# Point mutations in a nanobody designed against a *Micromonospora* PIN domain protein

The target was a PIN domain-containing protein from *Micromonospora*.

Target sequence: MNGLVLDTSALLAYASGTSVEPGAMLTLAQEDPEQQVWIPALCLGQAQLELAGTAAVAMLDLLFREDHDIHVAVFDAATSRRVARIAARSQVPLDVAHAVATAVLYRCYLVTRDPKAVSSAMPPGLELLDISEGWD

Starting nanobody, numbered sequentially along the chain rather than by an antibody scheme: EVQLVESGGGLVQPGRSLTLSCAASGFNVDKRVMGWYRQAPGKQRELVAAILRPLTHYADSVKGRFTISRDNAKNSIYLQMNSLRPEDTALYYCARGTGPDPTGFQVWGQGTQVTVSS

Co-folded model of the target and the binder:
Amino acid sequence: MNGLVLDTSALLAYASGTSVEPGAMLTLAQEDPEQQVWIPALCLGQAQLELAGTAAVAMLDLLFREDHDIHVAVFDAATSRRVARIAARSQVPLDVAHAVATAVLYRCYLVTRDPKAVSSAMPPGLELLDISEGWD
Amino acid sequence: EVQLVESGGGLVQPGRSLTLSCAASGFNVDKRVMGWYRQAPGKQRELVAAILRPLTHYADSVKGRFTISRDNAKNSIYLQMNSLRPEDTALYYCARGTGPDPTGFQVWGQGTQVTVSS
Repeated sequence: MNGLVLDTSALLAYASGTSVEPGAMLTLAQEDPEQQVWIPALCLGQAQLELAGTAAVAMLDLLFREDHDIHVAVFDAATSRRVARIAARSQVPLDVAHAVATAVLYRCYLVTRDPKAVSSAMPPGLELLDISEGWD
Repeated sequence: EVQLVESGGGLVQPGRSLTLSCAASGFNVDKRVMGWYRQAPGKQRELVAAILRPLTHYADSVKGRFTISRDNAKNSIYLQMNSLRPEDTALYYCARGTGPDPTGFQVWGQGTQVTVSS
């Protein structure tokens, strides 16, 4: 596996401080140049929407200001058909489908705080990092 | 009570292998950044390896020779040290991270001595 994909729920956990695990994973991954961190654009947009009007949305902005090793997987015309096909086939929202498509494309672990939301879209060989249990 | 207990150190010849063990109690090693540090006489303590879930990190000086691993059933982490060199001589500490910064380890074991010499 070549790194991590953070889905909407992982981004929300990071930004709101309800789990320290996404931050620890980001820091550890950045110490290894072979590990990549991907954020699907639809997951970023959904997290920004859900945090709109709160101070926590600024934490998402801070992810990108000082760290060139975090990549956003764009959602463009070339990607949209594949994402829509996953969403339709598995009956999941577009952001979930984009997260799965991104994890498959870059051969990354899918980091999620809501494994039930992504389970129907998980193809063979995709590995999940479930962060729904918090750190003590 | 949180405790980390290292074991497996000893005197070995250059080129040989050694496995260090760290038994943890009071928390789940799968839920924390865990690491191995070492301190040679007259030097500062340095990070050797760290692990969180499937993610691992190694100092450049040990990459390819050392392997960190975890056994959740025994609530333990390990450091497999191959191709040992005299400069690997140090007191090796098991450590637990306390937050999102993997360099911010704040819970330590007592250490186990590794000596590599002819």

All structures and outcomes were computed rather than measured, with each mutation judged by comparing predicted interfaces.

## 1. Leu52Ile

The mutation Leu52Ile, in the nanobody's CDR2, was predicted to diminish binding relative to the starting design. Isoleucine keeps the size and hydrophobicity of leucine but branches closer to the backbone. Neither version could be placed reliably on the target, so no contact could account for the difference. The starting sequence remained the working design.

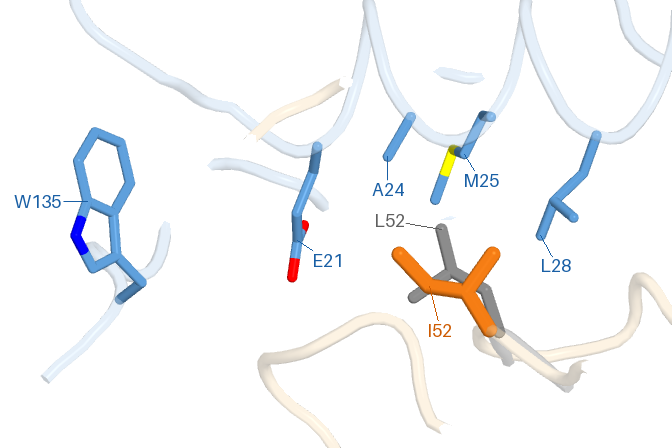
Leu52Ile, with the old side chain in gray, the new one in orange, and target residues Glu21, Ala24, Met25, Leu28 and Trp135 in blue. Each close-up shows one of several predicted models, with close polar atoms joined by dashes; the text follows the consensus of the predictions, so the two can differ.

## 2. Arg53Tyr

At the next CDR2 position, Arg53Tyr was expected to reduce affinity. A flexible, positively charged side chain gave way to a neutral aromatic one, but the binding mode was uncertain both before and after, leaving the loss without a structural explanation. Arginine was retained.

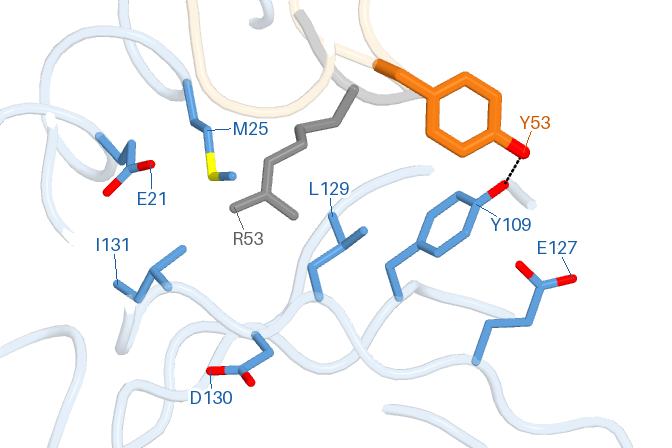
Arg53Tyr, shown with target residues including Glu21, Met25, Tyr109 and Asp130.

## 3. Arg32Asn

In CDR1, Arg32Asn left predicted binding essentially unchanged. Shortening the side chain and removing its charge did not resolve how the nanobody sat on the target, so the result said little about what this position might contribute to a well-defined interface. The mutation was not adopted.

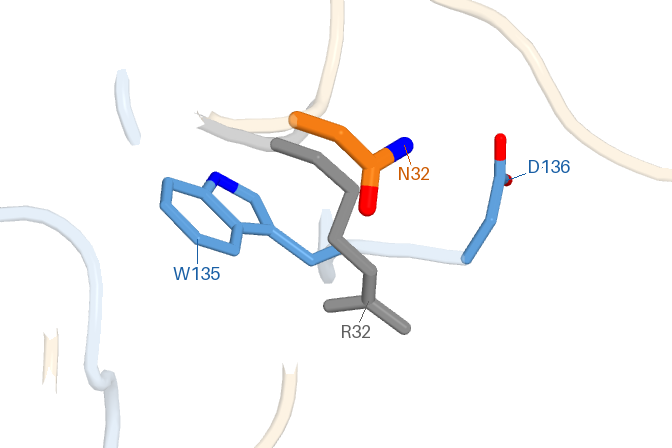
Arg32Asn, shown with target residues Trp135 and Asp136.

## 4. Val33Leu

Val33Leu, also in CDR1, was predicted to boost binding. Whereas the valine design had no dependable placement, the variant settled on the target with Leu33 against the helical target residue Leu28. Leucine is one carbon longer than valine, and the extra reach plausibly let it meet a hydrophobic surface. Val33Leu entered the working design.

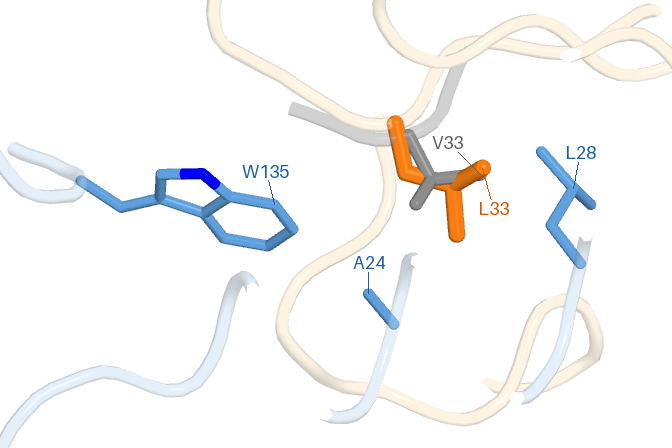
Val33Leu, shown with target residues Ala24, Leu28 and Trp135.

## 5. Pro54Val

The CDR2 mutation Pro54Val was expected to enhance affinity greatly. Proline and valine both lay against Tyr109 and Leu129, two strand residues of the target, while the nanobody's Leu52 gained a contact with target Glu21.

Because position 54 kept the same partners, the benefit may have come from the backbone. Proline's ring restricts the shape of a loop, and valine could have let CDR2 seat itself better while preserving a compact hydrophobic contact. The mutation was carried forward alongside Val33Leu.

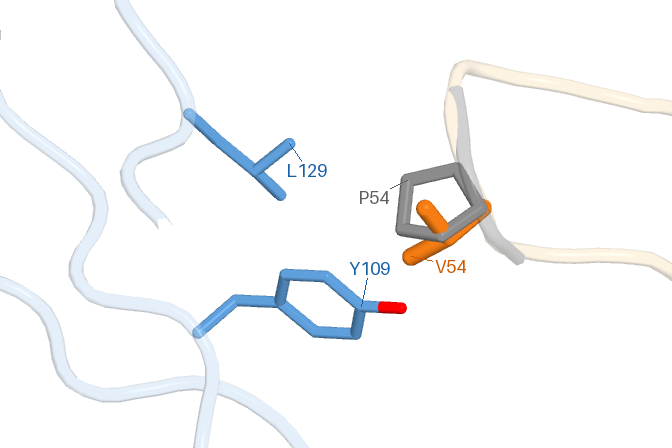
Pro54Val, shown with target residues Tyr109 and Leu129.

## 6. Val54Ile

Val54Ile made no appreciable difference to predicted affinity. Isoleucine maintained valine's contact with target Tyr109 but reached target Leu4 in place of Leu129. Trading one hydrophobic partner for another apparently brought no net gain, suggesting that this patch accepted either branched side chain. The working design kept valine.

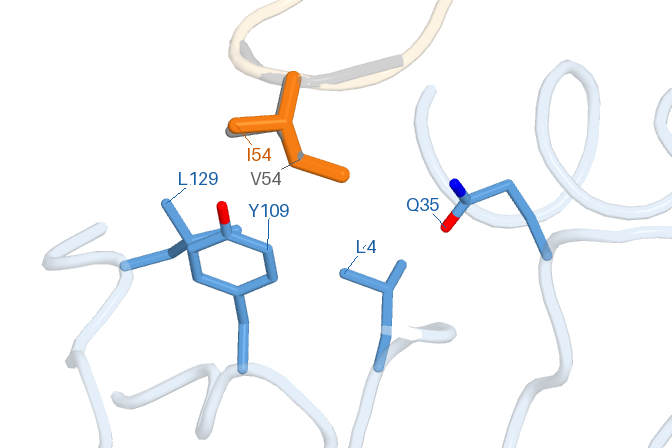
Val54Ile, shown with target residues Leu4, Gln35, Tyr109 and Leu129.

## 7. Arg32Tyr

Arg32Tyr was predicted to diminish binding sharply. Like arginine, tyrosine rested against Trp135 in a target loop. Elsewhere, the nanobody's Arg53 gained a contact with target Met25, and Pro100 in CDR3 lost its backbone hydrogen bond to target Thr27.

The rigid ring may have nudged the nanobody enough to disturb CDR3. A steric cause would fit the neutral result for the smaller, equally uncharged asparagine, although that came from a design with an uncertain binding mode. Arg32 stayed.

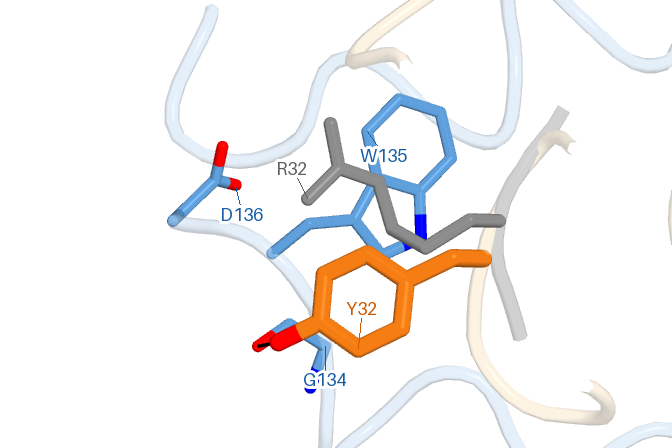
Arg32Tyr, shown with target residues Gly134, Trp135 and Asp136.

## 8. Leu52Lys

With Leu52Lys, affinity was expected to be greatly reduced. Leu52 had nestled against Glu21, Ala24, Met25 and Leu28 on the target helix and also met target Trp135, whereas the lysine variant could no longer be positioned with confidence.

Despite the nearby glutamate, this surface is mostly nonpolar, and burying a charge there was probably costly. The earlier loss with isoleucine suggested that shape mattered as well as hydrophobicity. Leucine was kept.

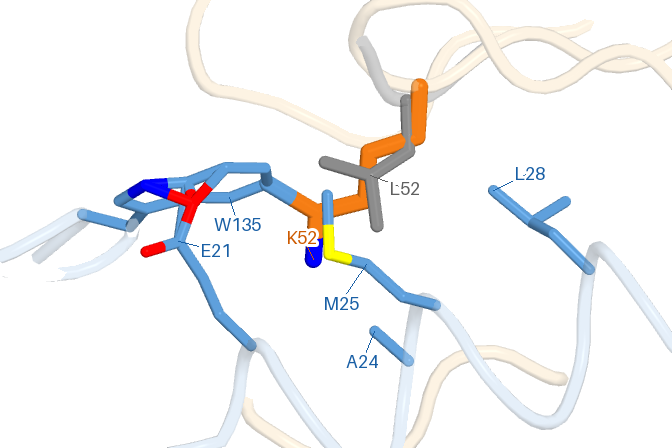
Leu52Lys, shown with target residues Glu21, Ala24, Met25, Leu28 and Trp135.

## 9. Arg53Tyr

Arg53Tyr, now made in the working design containing Leu33 and Val54, was predicted to diminish binding severely. In this background Arg53 formed a salt bridge with target Glu21 and a hydrogen bond to the backbone of target Asp130, linking the helix to a strand. With tyrosine, no reliable binding mode remained. A neutral phenol cannot supply the salt bridge, so the mutation probably removed an anchor. It was again set aside.

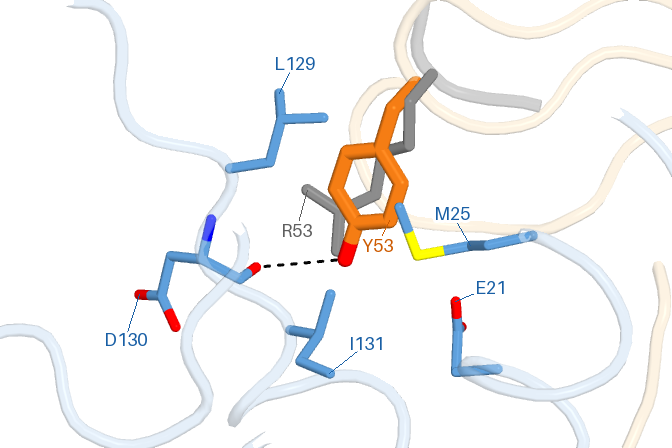
Arg53Tyr, shown with target residues Glu21, Met25, Leu129, Asp130 and Ile131.

## 10. Leu55Met

Further along CDR2, Leu55Met was expected to reduce affinity. Leucine contacted target Met25, Leu28 and Gln35, and methionine kept these partners while extending to Leu4 and Ala29. The broader contact did not explain the poorer result. One possibility is that ordering the more flexible methionine cost more than its added reach returned. Leu55 remained in place.

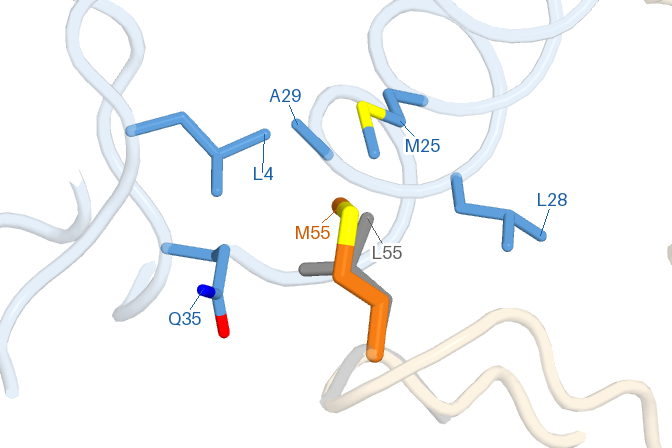
Leu55Met, shown with target residues Leu4, Met25, Leu28, Ala29 and Gln35.

## 11. Thr56Val

Predicted binding was about the same after Thr56Val. This CDR2 threonine had only grazed target Asp32, and valine, which has a methyl group in place of the hydroxyl, made no persistent contact with the target. The nanobody's Pro100 picked up a contact with target Ala24, to no evident benefit. Position 56 appeared peripheral, and threonine was retained.

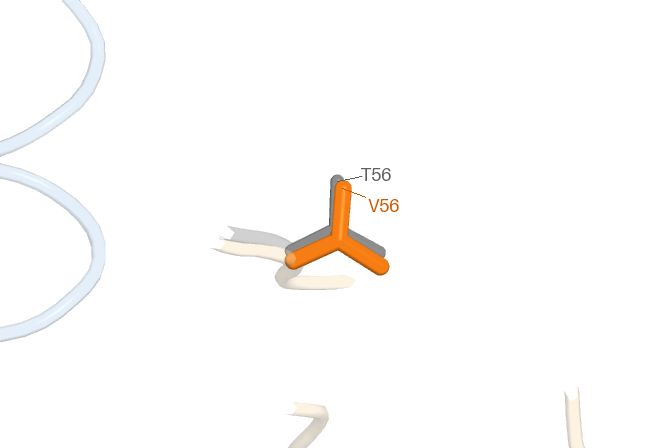
Thr56Val, with no target residue near enough to be drawn.

## 12. Ile51Tyr

Ile51Tyr, in CDR2, was expected to enhance affinity. Isoleucine had only brushed target Leu28, and tyrosine had no consistent partner on the target, so direct contacts did not explain the gain. Elsewhere, the nanobody's Arg53 came to lie against target Met25, while its Pro100 lost contact with target Val20.

The larger ring may have acted within the nanobody, adjusting how the neighbouring CDR2 residues were presented. Ile51Tyr joined Val33Leu and Pro54Val in the working design.

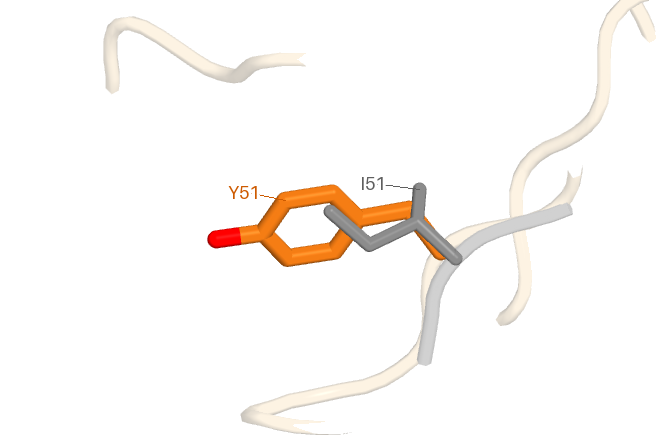
Ile51Tyr, with no target residue close enough to appear.

## 13. Arg53Trp

Arg53Trp was predicted to diminish binding markedly. Tryptophan spread across target Glu21, Met25, Leu129 and Ile131, but arginine's salt bridge to Glu21 and hydrogen bond to the Asp130 backbone were gone. Target Trp135 also lost its hydrogen bond with the backbone of nanobody Lys31 and its contacts with nanobody Leu33 and Leu52.

The bulky indole thus seemed both to forfeit the polar anchor and to loosen an adjoining part of the interface. The mutation was discarded.

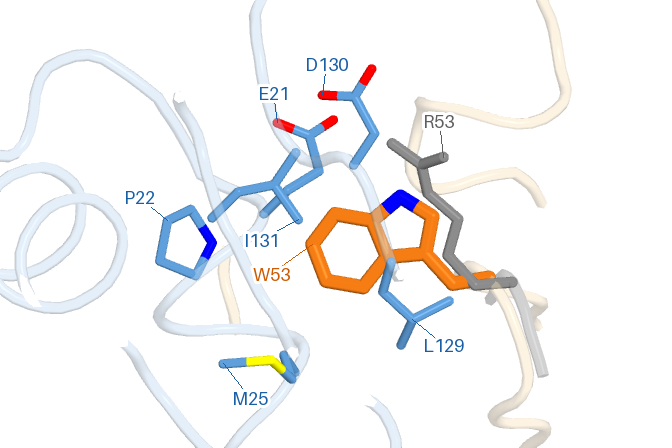
Arg53Trp, shown with target residues including Glu21, Met25, Leu129, Asp130 and Ile131.

## 14. Lys31Met

The CDR1 mutation Lys31Met was expected to reduce affinity. Lysine had formed a salt bridge with Glu133 in the target loop and, through its backbone, a hydrogen bond to target Trp135. Methionine, similar in length but neutral, preserved only the hydrogen bond.

The nanobody gained a salt bridge from Arg32 to target Asp136 and a contact from His57 to target Leu28, but these apparently did not make up for the lost charge pair. Lys31 was kept.

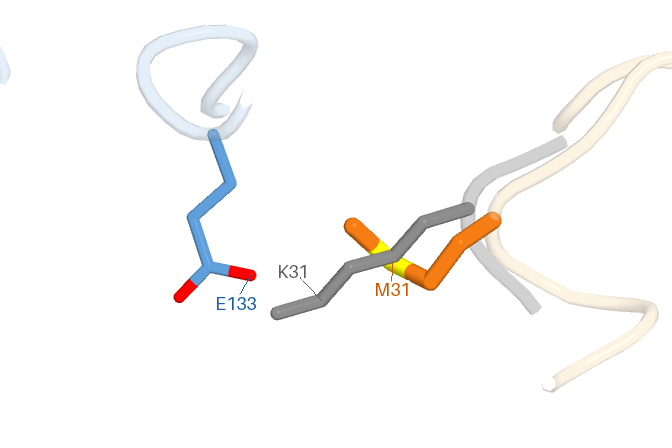
Lys31Met, shown with target residue Glu133.

## 15. Leu33Thr

Binding was predicted to diminish with Leu33Thr. In the current working design Leu33 leaned on target Trp135, whereas threonine made only glancing contact with that residue and with target Ala24. Threonine is more polar than leucine and shares the short, β-branched shape of the original valine. That both fared worse suggested a need for hydrophobic reach at this position, and leucine stayed.

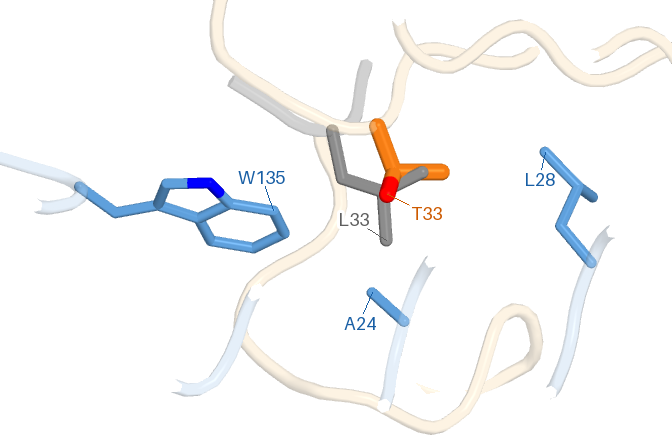
Leu33Thr, shown with target residues Ala24, Leu28 and Trp135.

## 16. Arg53Leu

Arg53Leu was expected to reduce affinity greatly. Arginine's interactions with target Glu21, Met25 and Asp130 gave way to nonpolar contacts with Leu129, Ile131 and Trp135, and the nanobody shifted on the target. Its Lys31 exchanged the salt bridge to target Glu133 for one to Asp130, and its Arg32 moved against target Glu21 and paired with that charge. Both Arg32 and Leu33 lost contact with target Trp135.

The rearranged salt bridges seemed a poor substitute for the original geometry. Tyrosine, tryptophan and leucine had all fared badly here, which pointed to arginine's charge and hydrogen bonding as the missing features. The mutation was not adopted.

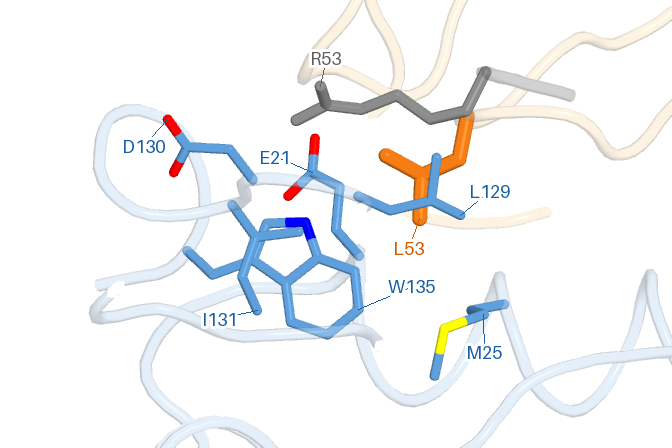
Arg53Leu, shown with target residues Glu21, Met25, Leu129, Asp130, Ile131 and Trp135.

## The final design and what the predictions favored

The best design overall carried Val33Leu, Ile51Tyr and Pro54Val. It was predicted to bind far better than the starting nanobody, although its interface was modelled with only moderate confidence.

Final sequence: EVQLVESGGGLVQPGRSLTLSCAASGFNVDKRLMGWYRQAPGKQRELVAAYLRVLTHYADSVKGRFTISRDNAKNSIYLQMNSLRPEDTALYYCARGTGPDPTGFQVWGQGTQVTVSS

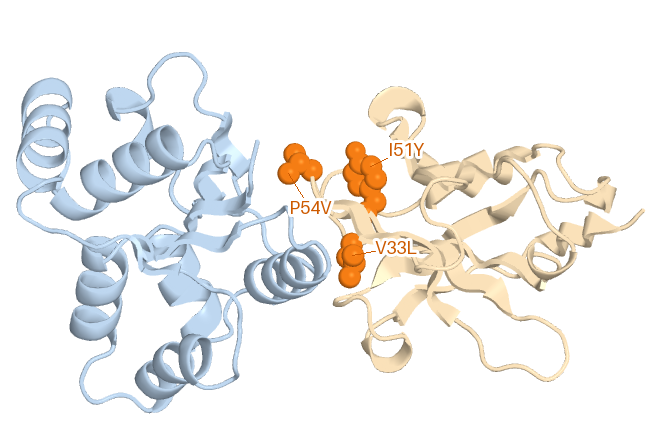
The final complex, with the target in pale blue, the nanobody in pale orange and the side chains that differ from the start as orange spheres.

CDR2 carried the centre of the modelled interface. The predictions favored leucine at position 52, against target Ala24, Met25, Leu28 and Trp135, and at position 55, against target Met25, Leu28 and Gln35. Between them, position 53 called for arginine, which paired with target Glu21, lay along Met25 and hydrogen-bonded to the Asp130 backbone. Position 54 suited valine or isoleucine beside target Tyr109. Tyrosine was preferred at position 51, probably for an indirect reason, while position 56 accepted threonine and valine about equally.

CDR1 held the target loop around Trp135. Here the predictions favored a positive charge at position 31 to meet target Glu133, and leucine at position 33 to reach the tryptophan, against which Arg32 also rested. The nanobody's His57 and Pro100 added contacts with target Glu31 and Thr27, respectively, but neither was varied.

The predictions disfavored charge or β-branching at position 52, aromatic or aliphatic replacements for Arg53, proline at 54, methionine at 31 or 55, tyrosine at 32 and short side chains at 33. Overall, they favored well-fitted aliphatic residues on the target's nonpolar surface, with positive charges placed to meet its Glu21 and Glu133.